# Mutating a minibinder against a DUF488 protein

The target is a DUF488 domain-containing protein from Chloroflexales.

Target sequence: MAGERLPRGTTMIWTIYTIGYAGWASAALRDHVLALGAALVDVRIAPTSKSPQWRKEALAALMGAAYRHLPTLGNRNAFTGGPVALNDPERALPPIAALLECGPVVLLCGCADPQRCHRSVAAAFLAERLGAEVEHILAPERTNRPSEQLRLPGWE

Starting binder sequence: QEITITVPIKKNYDEEWSKASDKISKKAREYMDKDENIIPVEFTLKDGTEEEPGELTLKLRKV

Predicted complex (target, then binder):
């Protein structure tokens, strides 16, 4: 396709959102992502949870073609408590860029607070390399509440 | 008591990484669904070579 015809126009600013599923009902999260016209990109290195609605199989059924799992943006240190170390983020650049040509991308993990989750590191990497803006979507009713308990890093 | 789950990753990491992650997740659920005191404690990747596939390893521990 010639450079004059882009899926969303020639001057669109690419946006990468992040979302953590803690504090969300799965239907509400789906509705939010769909309202943005976005693809949901699961960046958990192991895409499972004790809560069945957040397992890869359930999210794929819920979101259909809008769901992708990119463990290359996952955290190699998910269980060790060390610094975030993205798995193989360079390999995520082509598929993320392709998604961004069609609409925004929402990076999904389990944590309620993006500052405690690798999704912020992944979003920053992608934004720098692809020239996108980043916006963190917070769970409803998070203000004035204690931090939500996390079950285990990477296995929410 | 520790449980170690290891799955191979073939050379084409894009697709094989997702498959390996799915396998290790399903195996881990079999343990963790039976006993809430079993938790994951270590996740490692060993890159493959031309001669041998890589490995994804998850270690679980009963606390």
């Amino acid at each position: 396709m010639a450079g004059e015809r882009l899926p969303r126009g020639t001057t669109m600013i690419w946006t990468i959102y992040t979302i953590g599923y803690a504090g969300w009902a799965s239907a509400a999260l789906r509705d939010h992502v769909l309202a943005l016209g976005a693809a949901l990109v699961d960046v958990r290195i192991a895409p499972t949870s004790k809560s069945p609605q957040w397992r890869k199989e359930a999210l794929a059924a819920l979101m259909g073609a809008a769901y992708r799992h990119l463990p290359t943006l996952g955290n190699r240190n998910a269980f060790t408590g060390g610094p975030v170390a993205l798995n193989d983020p360079e390999r995520a650049l082509p598929p993320i860029a392709a998604l961004l040509e069609c609409g925004p991308v929402v990076l999904l993990c389990g944590c309620a607070d993006p500052q405690r989750c690798h999704r912020s590191v992944a979003a920053a990497f992608l934004a720098e390399r692809l020239g996108a803006e980043v916006e963190h979507i917070l769970a409803p009713e998070r203000t004035n509440r204690p931090s939500e308990q996390l079950r285990l890093p990477g296995w929410e | 008591q520790e449980i170690t789950i290891t799955v191979p990753i073939k050379k084409n990491y894009d697709e094989e990484w997702s498959k390996a992650s799915d396998k290790i997740s399903k195996k881990a659920r079999e343990y963790m669904d039976k006993d809430e005191n079993i938790i994951p404690v270590e996740f490692t990747l060993k890159d493959g070579t031309e001669e041998e596939p890589g490995e994804l390893t998850l270690k679980l521990r009963k606390v």

All structures and effects on binding are computed rather than measured, with each verdict resting on a model's assessment of the predicted interface.

## D22I + A28L

The calculation is indifferent to D22I + A28L. Both mutations add hydrophobic bulk to the binder's first helix, but neither the starting design nor this variant can be placed reliably on the target, so there are no contacts to compare. The starting design remains the parent sequence, the one on which the next variant is built.

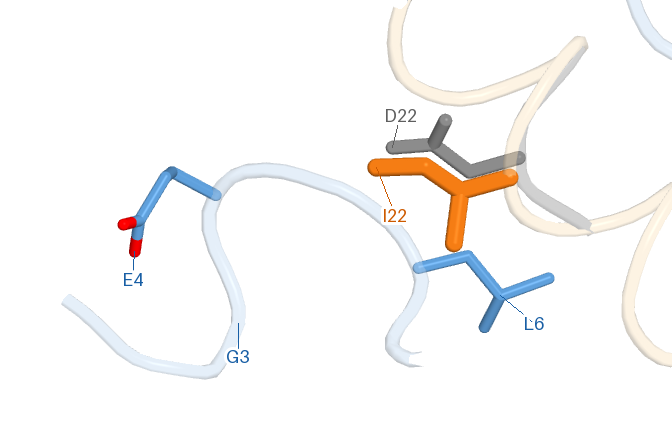
D22I near target Gly3, Glu4 and Leu6, with the old binder laid onto the new pose, the old side chain gray, the new one orange and target residues blue. Only one of the repeated predictions is pictured each time, with dashes for its possible hydrogen bonds; the text goes by what most predictions agree on, which may be fewer bonds.

## D14N + I39E

D14N + I39E is favored by the calculation and becomes the parent sequence. A defined binding mode appears. Binder Asn14, on the first helix, rests against target Leu70, Pro71 and Thr72 and hydrogen-bonds to both the backbone and side chain of Thr72. On the binder's second strand, Glu39 forms a salt bridge with target Lys50. An amide can donate hydrogen bonds where aspartate cannot, and glutamate supplies a charge that isoleucine lacks, so either mutation or both could be responsible.

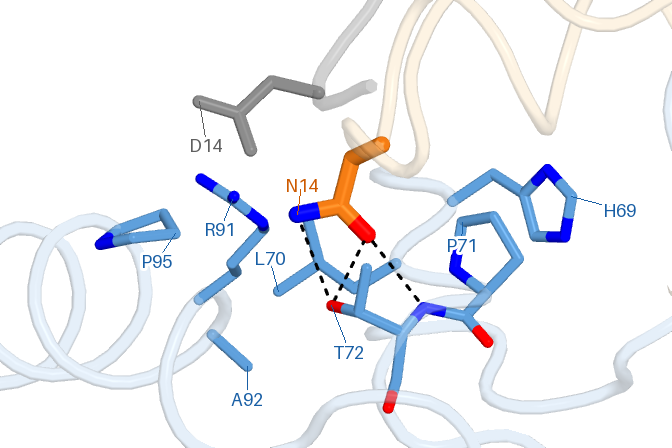
D14N among target residues including Leu70, Pro71, Thr72 and Arg91.

## S18N + L58V

The calculation disfavors S18N + L58V. In the parent sequence, Ser18 on the helix hydrogen-bonds to target His69, while Leu58 on the third strand lies against target Phe79 and Trp155. The variant has no dependable placement. A longer side chain at 18 may spoil the hydrogen bond and a shorter one at 58 may loosen the packing, but these effects cannot be separated.

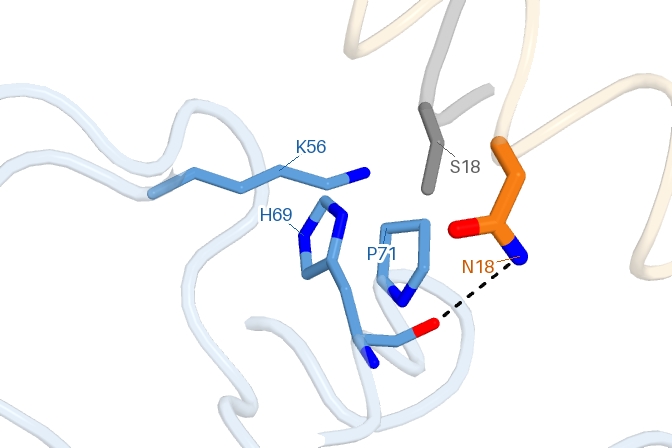
S18N beside target Lys56, His69 and Pro71.

## R29E

R29E is favored and carried forward. Binder Arg29, on the helix, pairs with target Glu57 but also holds its positive charge close to target Arg55. Glu29 turns that encounter into a salt bridge and keeps the hydrogen bond to target Thr48. Binder Asp33 now pairs with Arg55 too, and binder Lys26 takes over the link to Glu57. Replacing repulsion with attraction is the likely benefit, although binder Asn14 gives up some contact with target Pro71 and Thr72 while reaching the backbone of target Arg91.

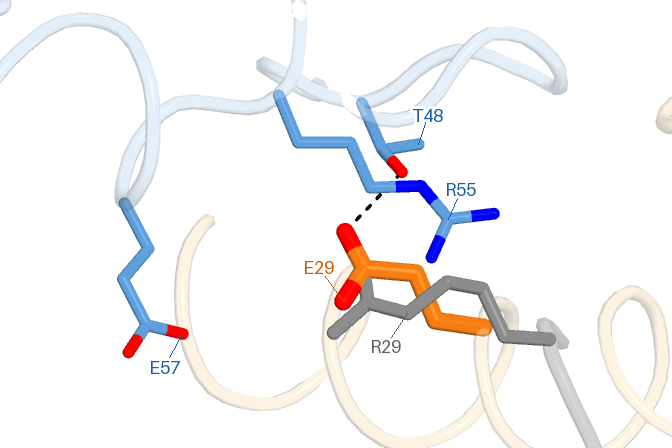
R29E with target Thr48, Arg55 and Glu57.

## W17L

The calculation favors W17L, which joins the parent sequence. On the binder helix, Trp17 lies across target Pro71, Thr72 and Asn87, whereas Leu17 sits against target Ile45 and Pro71. The smaller hydrophobic side chain seems to let its neighbors settle. Binder Asn12 gains a hydrogen bond to target Asn87, and binder Asn14 recovers its contacts with Pro71 and the Thr72 backbone, while both lose hydrogen bonds to target Arg91.

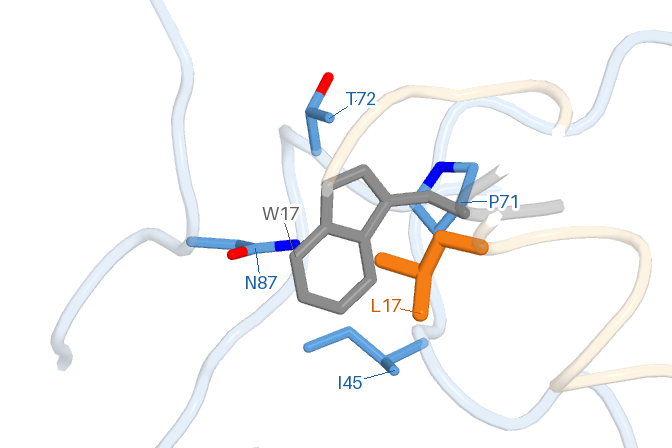
W17L with target Ile45, Pro71, Thr72 and Asn87.

## E29F + E39P

E29F + E39P is strongly disfavored. Binder Phe29 still leans on target Arg55, but cannot reproduce the glutamate's salt bridge to it or the hydrogen bond to target Thr48. At binder position 39, a faint contact with target Lys50 gives way to an equally faint one with target Phe79, and proline generally suits a strand poorly. The binder shifts, and its Asn12 and Asn14 lose hydrogen bonds. Lost charge pairing and a strained strand may both contribute.

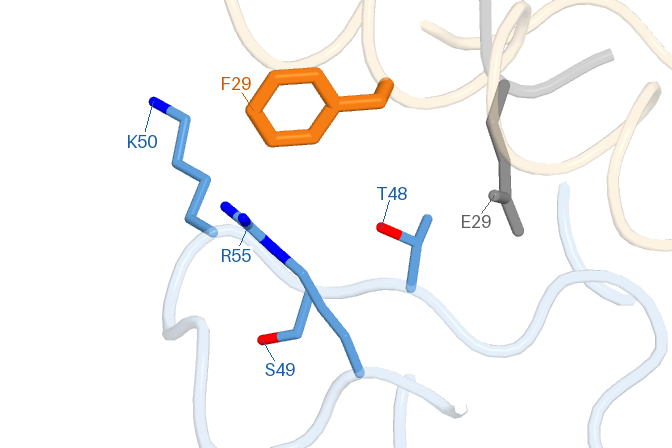
E29F near target Thr48, Ser49, Lys50 and Arg55, with the old binder laid onto the new pose.

## N12Q

With N12Q, the calculation favors the parent sequence over the variant. Asn12, in the binder loop before the helix, hydrogen-bonds to target Asn87, whereas Gln12 finds no lasting partner. Binder Asn14 and Leu17 also lose contacts. The amide is the same, so the extra methylene probably carries it out of position.

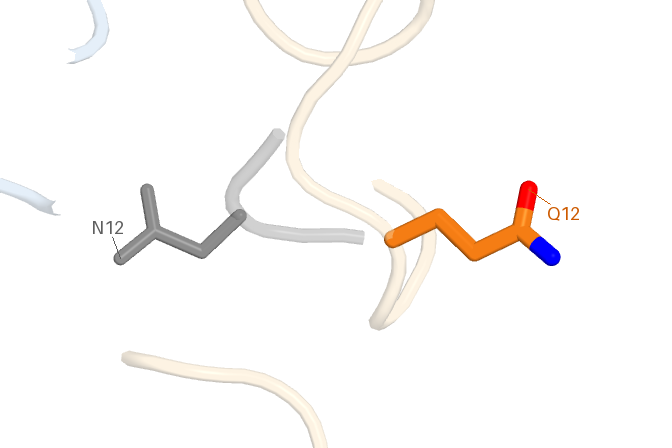
N12Q with the old binder laid onto the new pose and no target residue close enough to draw.

## N14I + E29R

The calculation heavily disfavors N14I + E29R, and the binding mode is no longer well defined. Isoleucine cannot make the side-chain hydrogen bonds that binder Asn14 offers target Thr72, and arginine puts a positive charge back where binder Glu29 pairs with target Arg55. An earlier design docks with Arg29 present, which hints that losing Asn14 matters, though this pair does not isolate it.

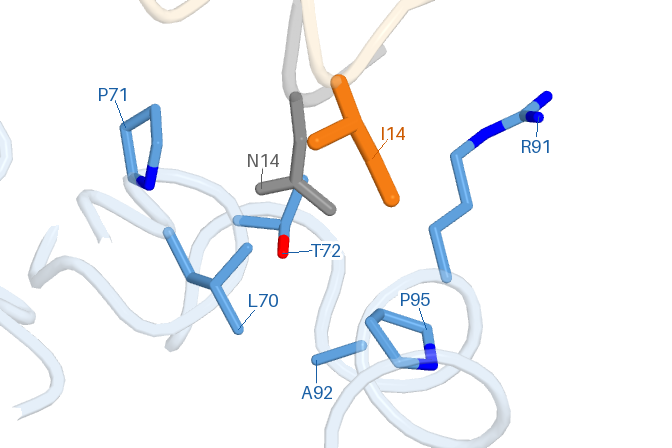
N14I among target residues including Leu70, Pro71 and Thr72.

## S18D

S18D comes out disfavored. Like the serine it replaces, binder Asp18 hydrogen-bonds to target His69, and it adds a salt bridge to target Lys56. However, binder Asn12 loses its bond to target Asn87, and binder Asn14 no longer nestles against target Leu70 and Pro71. In this background, the new charge pair apparently fails to repay the disturbance nearby.

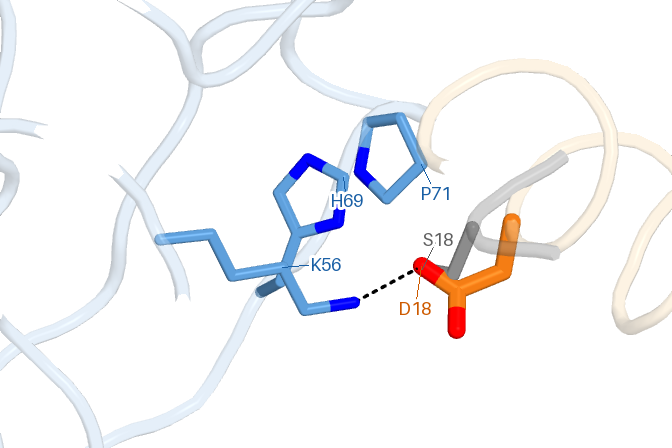
S18D beside target Lys56, His69 and Pro71.

## D33N

The calculation disfavors D33N. On the binder helix, the salt bridge from Asp33 to target Arg55 becomes a hydrogen bond from a neutral amide. Contacts also rearrange around target Ile45 and Pro71, with both gains and losses. Since the two side chains are nearly the same size, the missing charge is the simplest explanation.

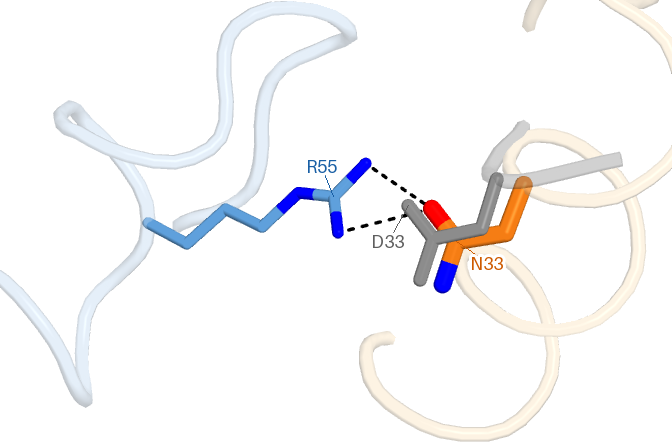
D33N next to target Arg55.

## N12E + F43H

N12E + F43H is disfavored relative to the parent sequence. Binder Glu12 loses the asparagine's bond to target Asn87 and finds no stable replacement. On the second strand, binder Phe43 contacts target Ile45, Arg76, Ala78 and Phe79; the more polar His43 keeps only Ile45 and Ala78, adding a hydrogen bond to the backbone of target Asn75. The cost could come from either site.

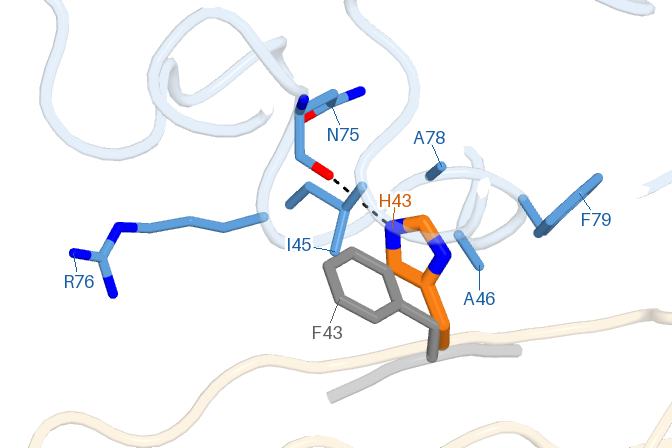
F43H among target residues including Ile45, Asn75, Ala78 and Phe79.

## E42L + F43V

E42L + F43V is neither favored nor disfavored, and the parent sequence stands. Binder Val43 retains only target Ile45 from the phenylalanine's broad set of partners. Beside it, binder Leu42 settles against target Phe79, which Glu42 merely grazes. Hydrophobic contact gained at one strand position may offset what is lost at the next.

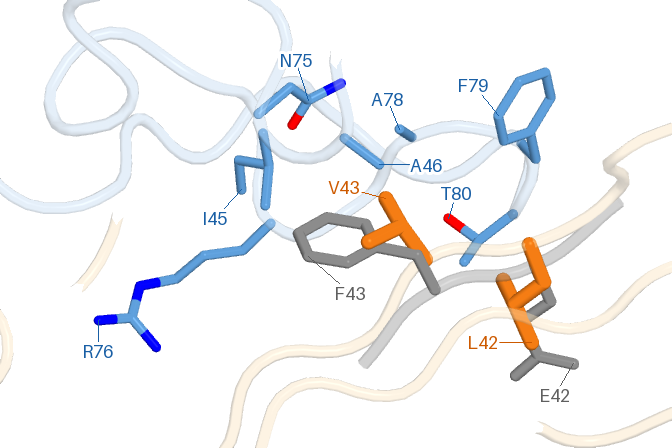
E42L + F43V with target residues including Ile45, Phe79 and Thr80.

## L17K

L17K is disfavored by a wide margin. Binder Leu17 covers the nonpolar side chains of target Ile45 and Pro71. Lys17 instead hydrogen-bonds to target Asn87 and brings its positive charge near target Arg76, while binder Asn12 loses its own bond to Asn87. Repulsion, lost packing and competition for a polar partner plausibly add up.

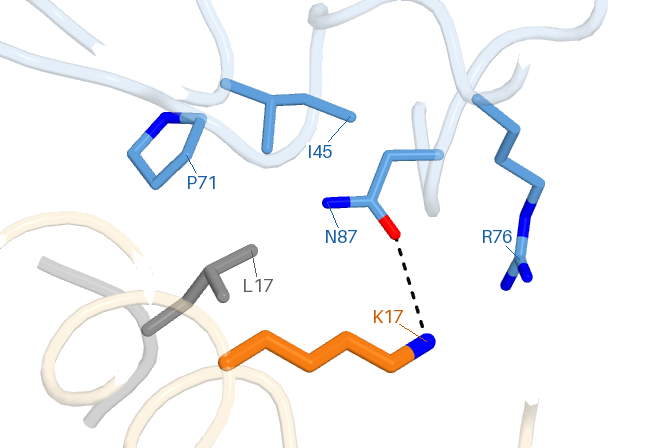
L17K with target Ile45, Pro71, Arg76 and Asn87.

## N12W

The calculation disfavors N12W. The hydrogen bond from binder Asn12 to target Asn87 disappears, and the large indole only brushes target Arg91. Binder Asn14, Leu17 and Met32 lose packing as well. Glutamine, glutamate and tryptophan all miss Asn87, suggesting that this loop position suits a short amide.

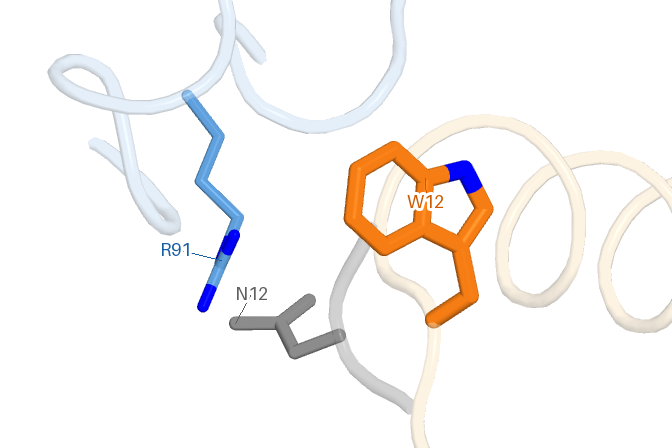
N12W near target Arg91, with the old binder laid onto the new pose.

## M32S

M32S is disfavored by the calculation. Met32, late in the binder helix, lies along target Ser49 and Lys50, whereas Ser32 touches target Trp155. New contacts appear elsewhere, including a hydrogen bond from the backbone of binder Ile38 to Lys50, but they seem not to make up for the long, flexible side chain covering this target loop.

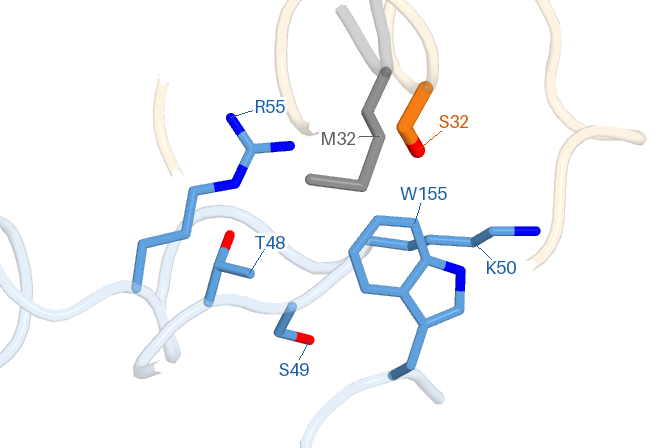
M32S with target residues including Ser49, Lys50 and Trp155.

## E36I

Compared with the parent sequence, E36I is disfavored. Glu36, in the binder loop after the helix, has only a glancing contact with target Lys50, and Ile36 has no persistent one. Binder Leu17 also slips off target Ile45. These small changes do not clearly explain the result, though a hydrophobic side chain may be a poor substitute for an acid near a lysine.

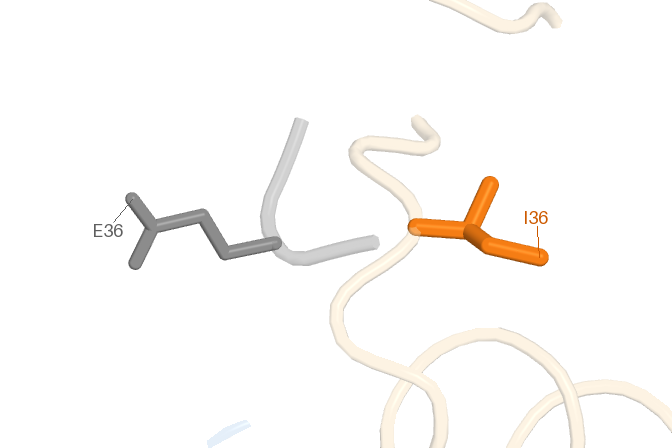
E36I with the old binder laid onto the new pose and no target residue within drawing range.

## S18D + S25D

The calculation favors S18D + S25D, and both mutations enter the parent sequence. Binder Asp18 keeps the hydrogen bond to target His69 and adds a salt bridge to target Lys56. Farther along the helix, binder Asp25 touches target Pro47 as well as Thr48, the serine's partner. Binder Phe43 gains target Ala46, while binder Leu17 and Ser21 let go of target Ile45.

S18D alone is disfavored on the same parent sequence, so S25D makes the difference when Asp18 is present. It may seat the helix so that the salt bridge forms without disturbing binder Asn12 and Asn14, whose contacts survive this time. S25D alone is untested.

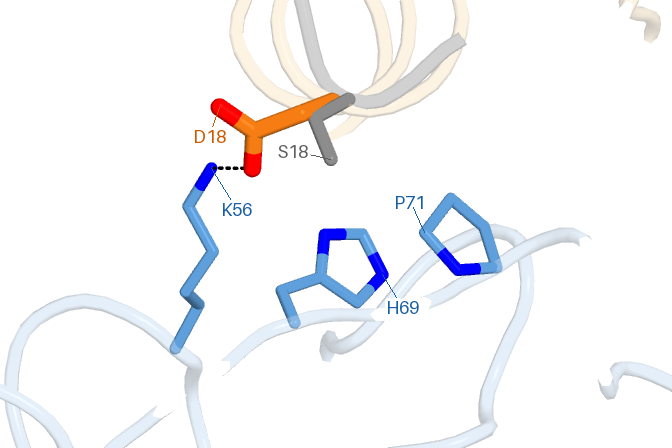
S18D in the double variant, beside target Lys56, His69 and Pro71.

## N12D + D33E

N12D + D33E is sharply disfavored, leaving no trustworthy placement of the binder. In the parent sequence, Asn12 hydrogen-bonds to target Asn87 and, through its backbone, to target Arg91, while Asp33 pairs with target Arg55. Binder Asp12 lacks the amide donor and may be repelled by target Asp88, and the longer Glu33 may misalign its salt bridge. Which matters more is unresolved.

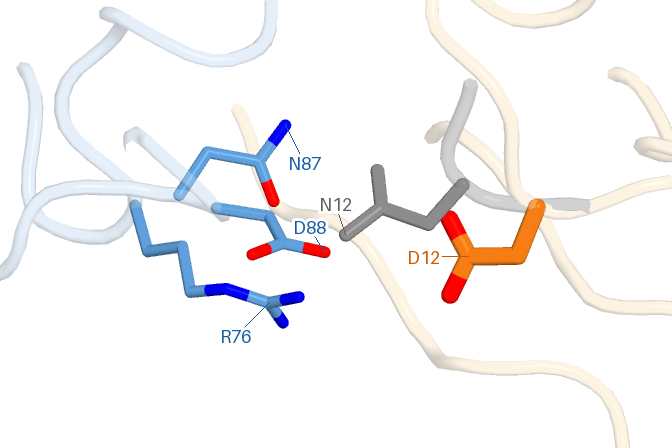
N12D near target Arg76, Asn87 and Asp88, with the variant laid onto the earlier design's pose.

## E36D

E36D leaves the calculation essentially unmoved and is not kept. Binder residue 36 hydrogen-bonds to target Lys50 through its backbone with either acid, which may be why side-chain length matters little. The salt bridge from binder Glu39 to Lys50 is lost without an evident penalty.

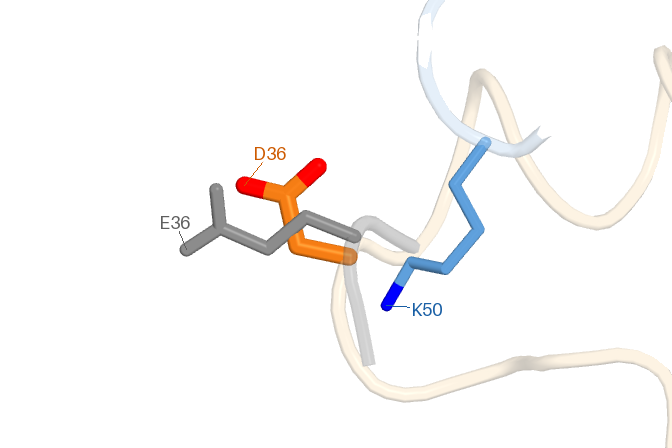
E36D next to target Lys50.

## The resulting design

The best design carries D14N + W17L + S18D + S25D + R29E + I39E. The calculation strongly favors it over the starting design, and its interface is predicted with confidence.

Final binder sequence: QEITITVPIKKNYNEELDKASDKIDKKAEEYMDKDENIEPVEFTLKDGTEEEPGELTLKLRKV

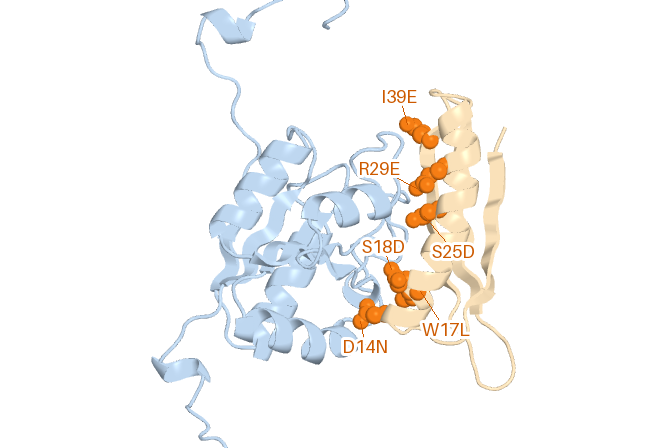
The whole final complex, with the target pale blue, the binder pale orange and side chains that differ from the start as orange spheres.

## What the predictions favor against this target

The predictions favor a binder helix with a closely fitted start and an acidic face. At the start, they prefer short amides: binder Asn12 for target Asn87, and binder Asn14 for the target stretch from Leu70 to Thr72. Binder position 17 does best with a medium-sized hydrophobic residue, leucine, against target Pro71.

Along the acidic face, binder Asp18 and Asp22 pair with target Lys56, and binder Glu29 and Asp33 pair with target Arg55. Single mutations support negative charge at 29 and 33, whereas Asp18 is favored only alongside binder Asp25, which meets target Pro47 and Thr48. At binder position 32, a long methionine over target Ser49 and Lys50 is preferred to serine.

Beyond the helix, binder Glu39 and Asp47 extend the charge pairing to target Lys50 and Arg76, respectively. Binder Pro40, Phe43 and Leu45 provide nonpolar packing around target Ala46, Arg76 and Phe79, with some apparent freedom in how bulk is shared between binder positions 42 and 43.

The calculation argues against positive charge at binder positions 17 and 29, longer side chains at 12, a neutral amide at 33 and isoleucine at 36. It also cautions against judging a mutation by its new salt bridge or hydrogen bond alone, since several disfavored variants gain one while loosening the contacts of binder Asn12 and Asn14.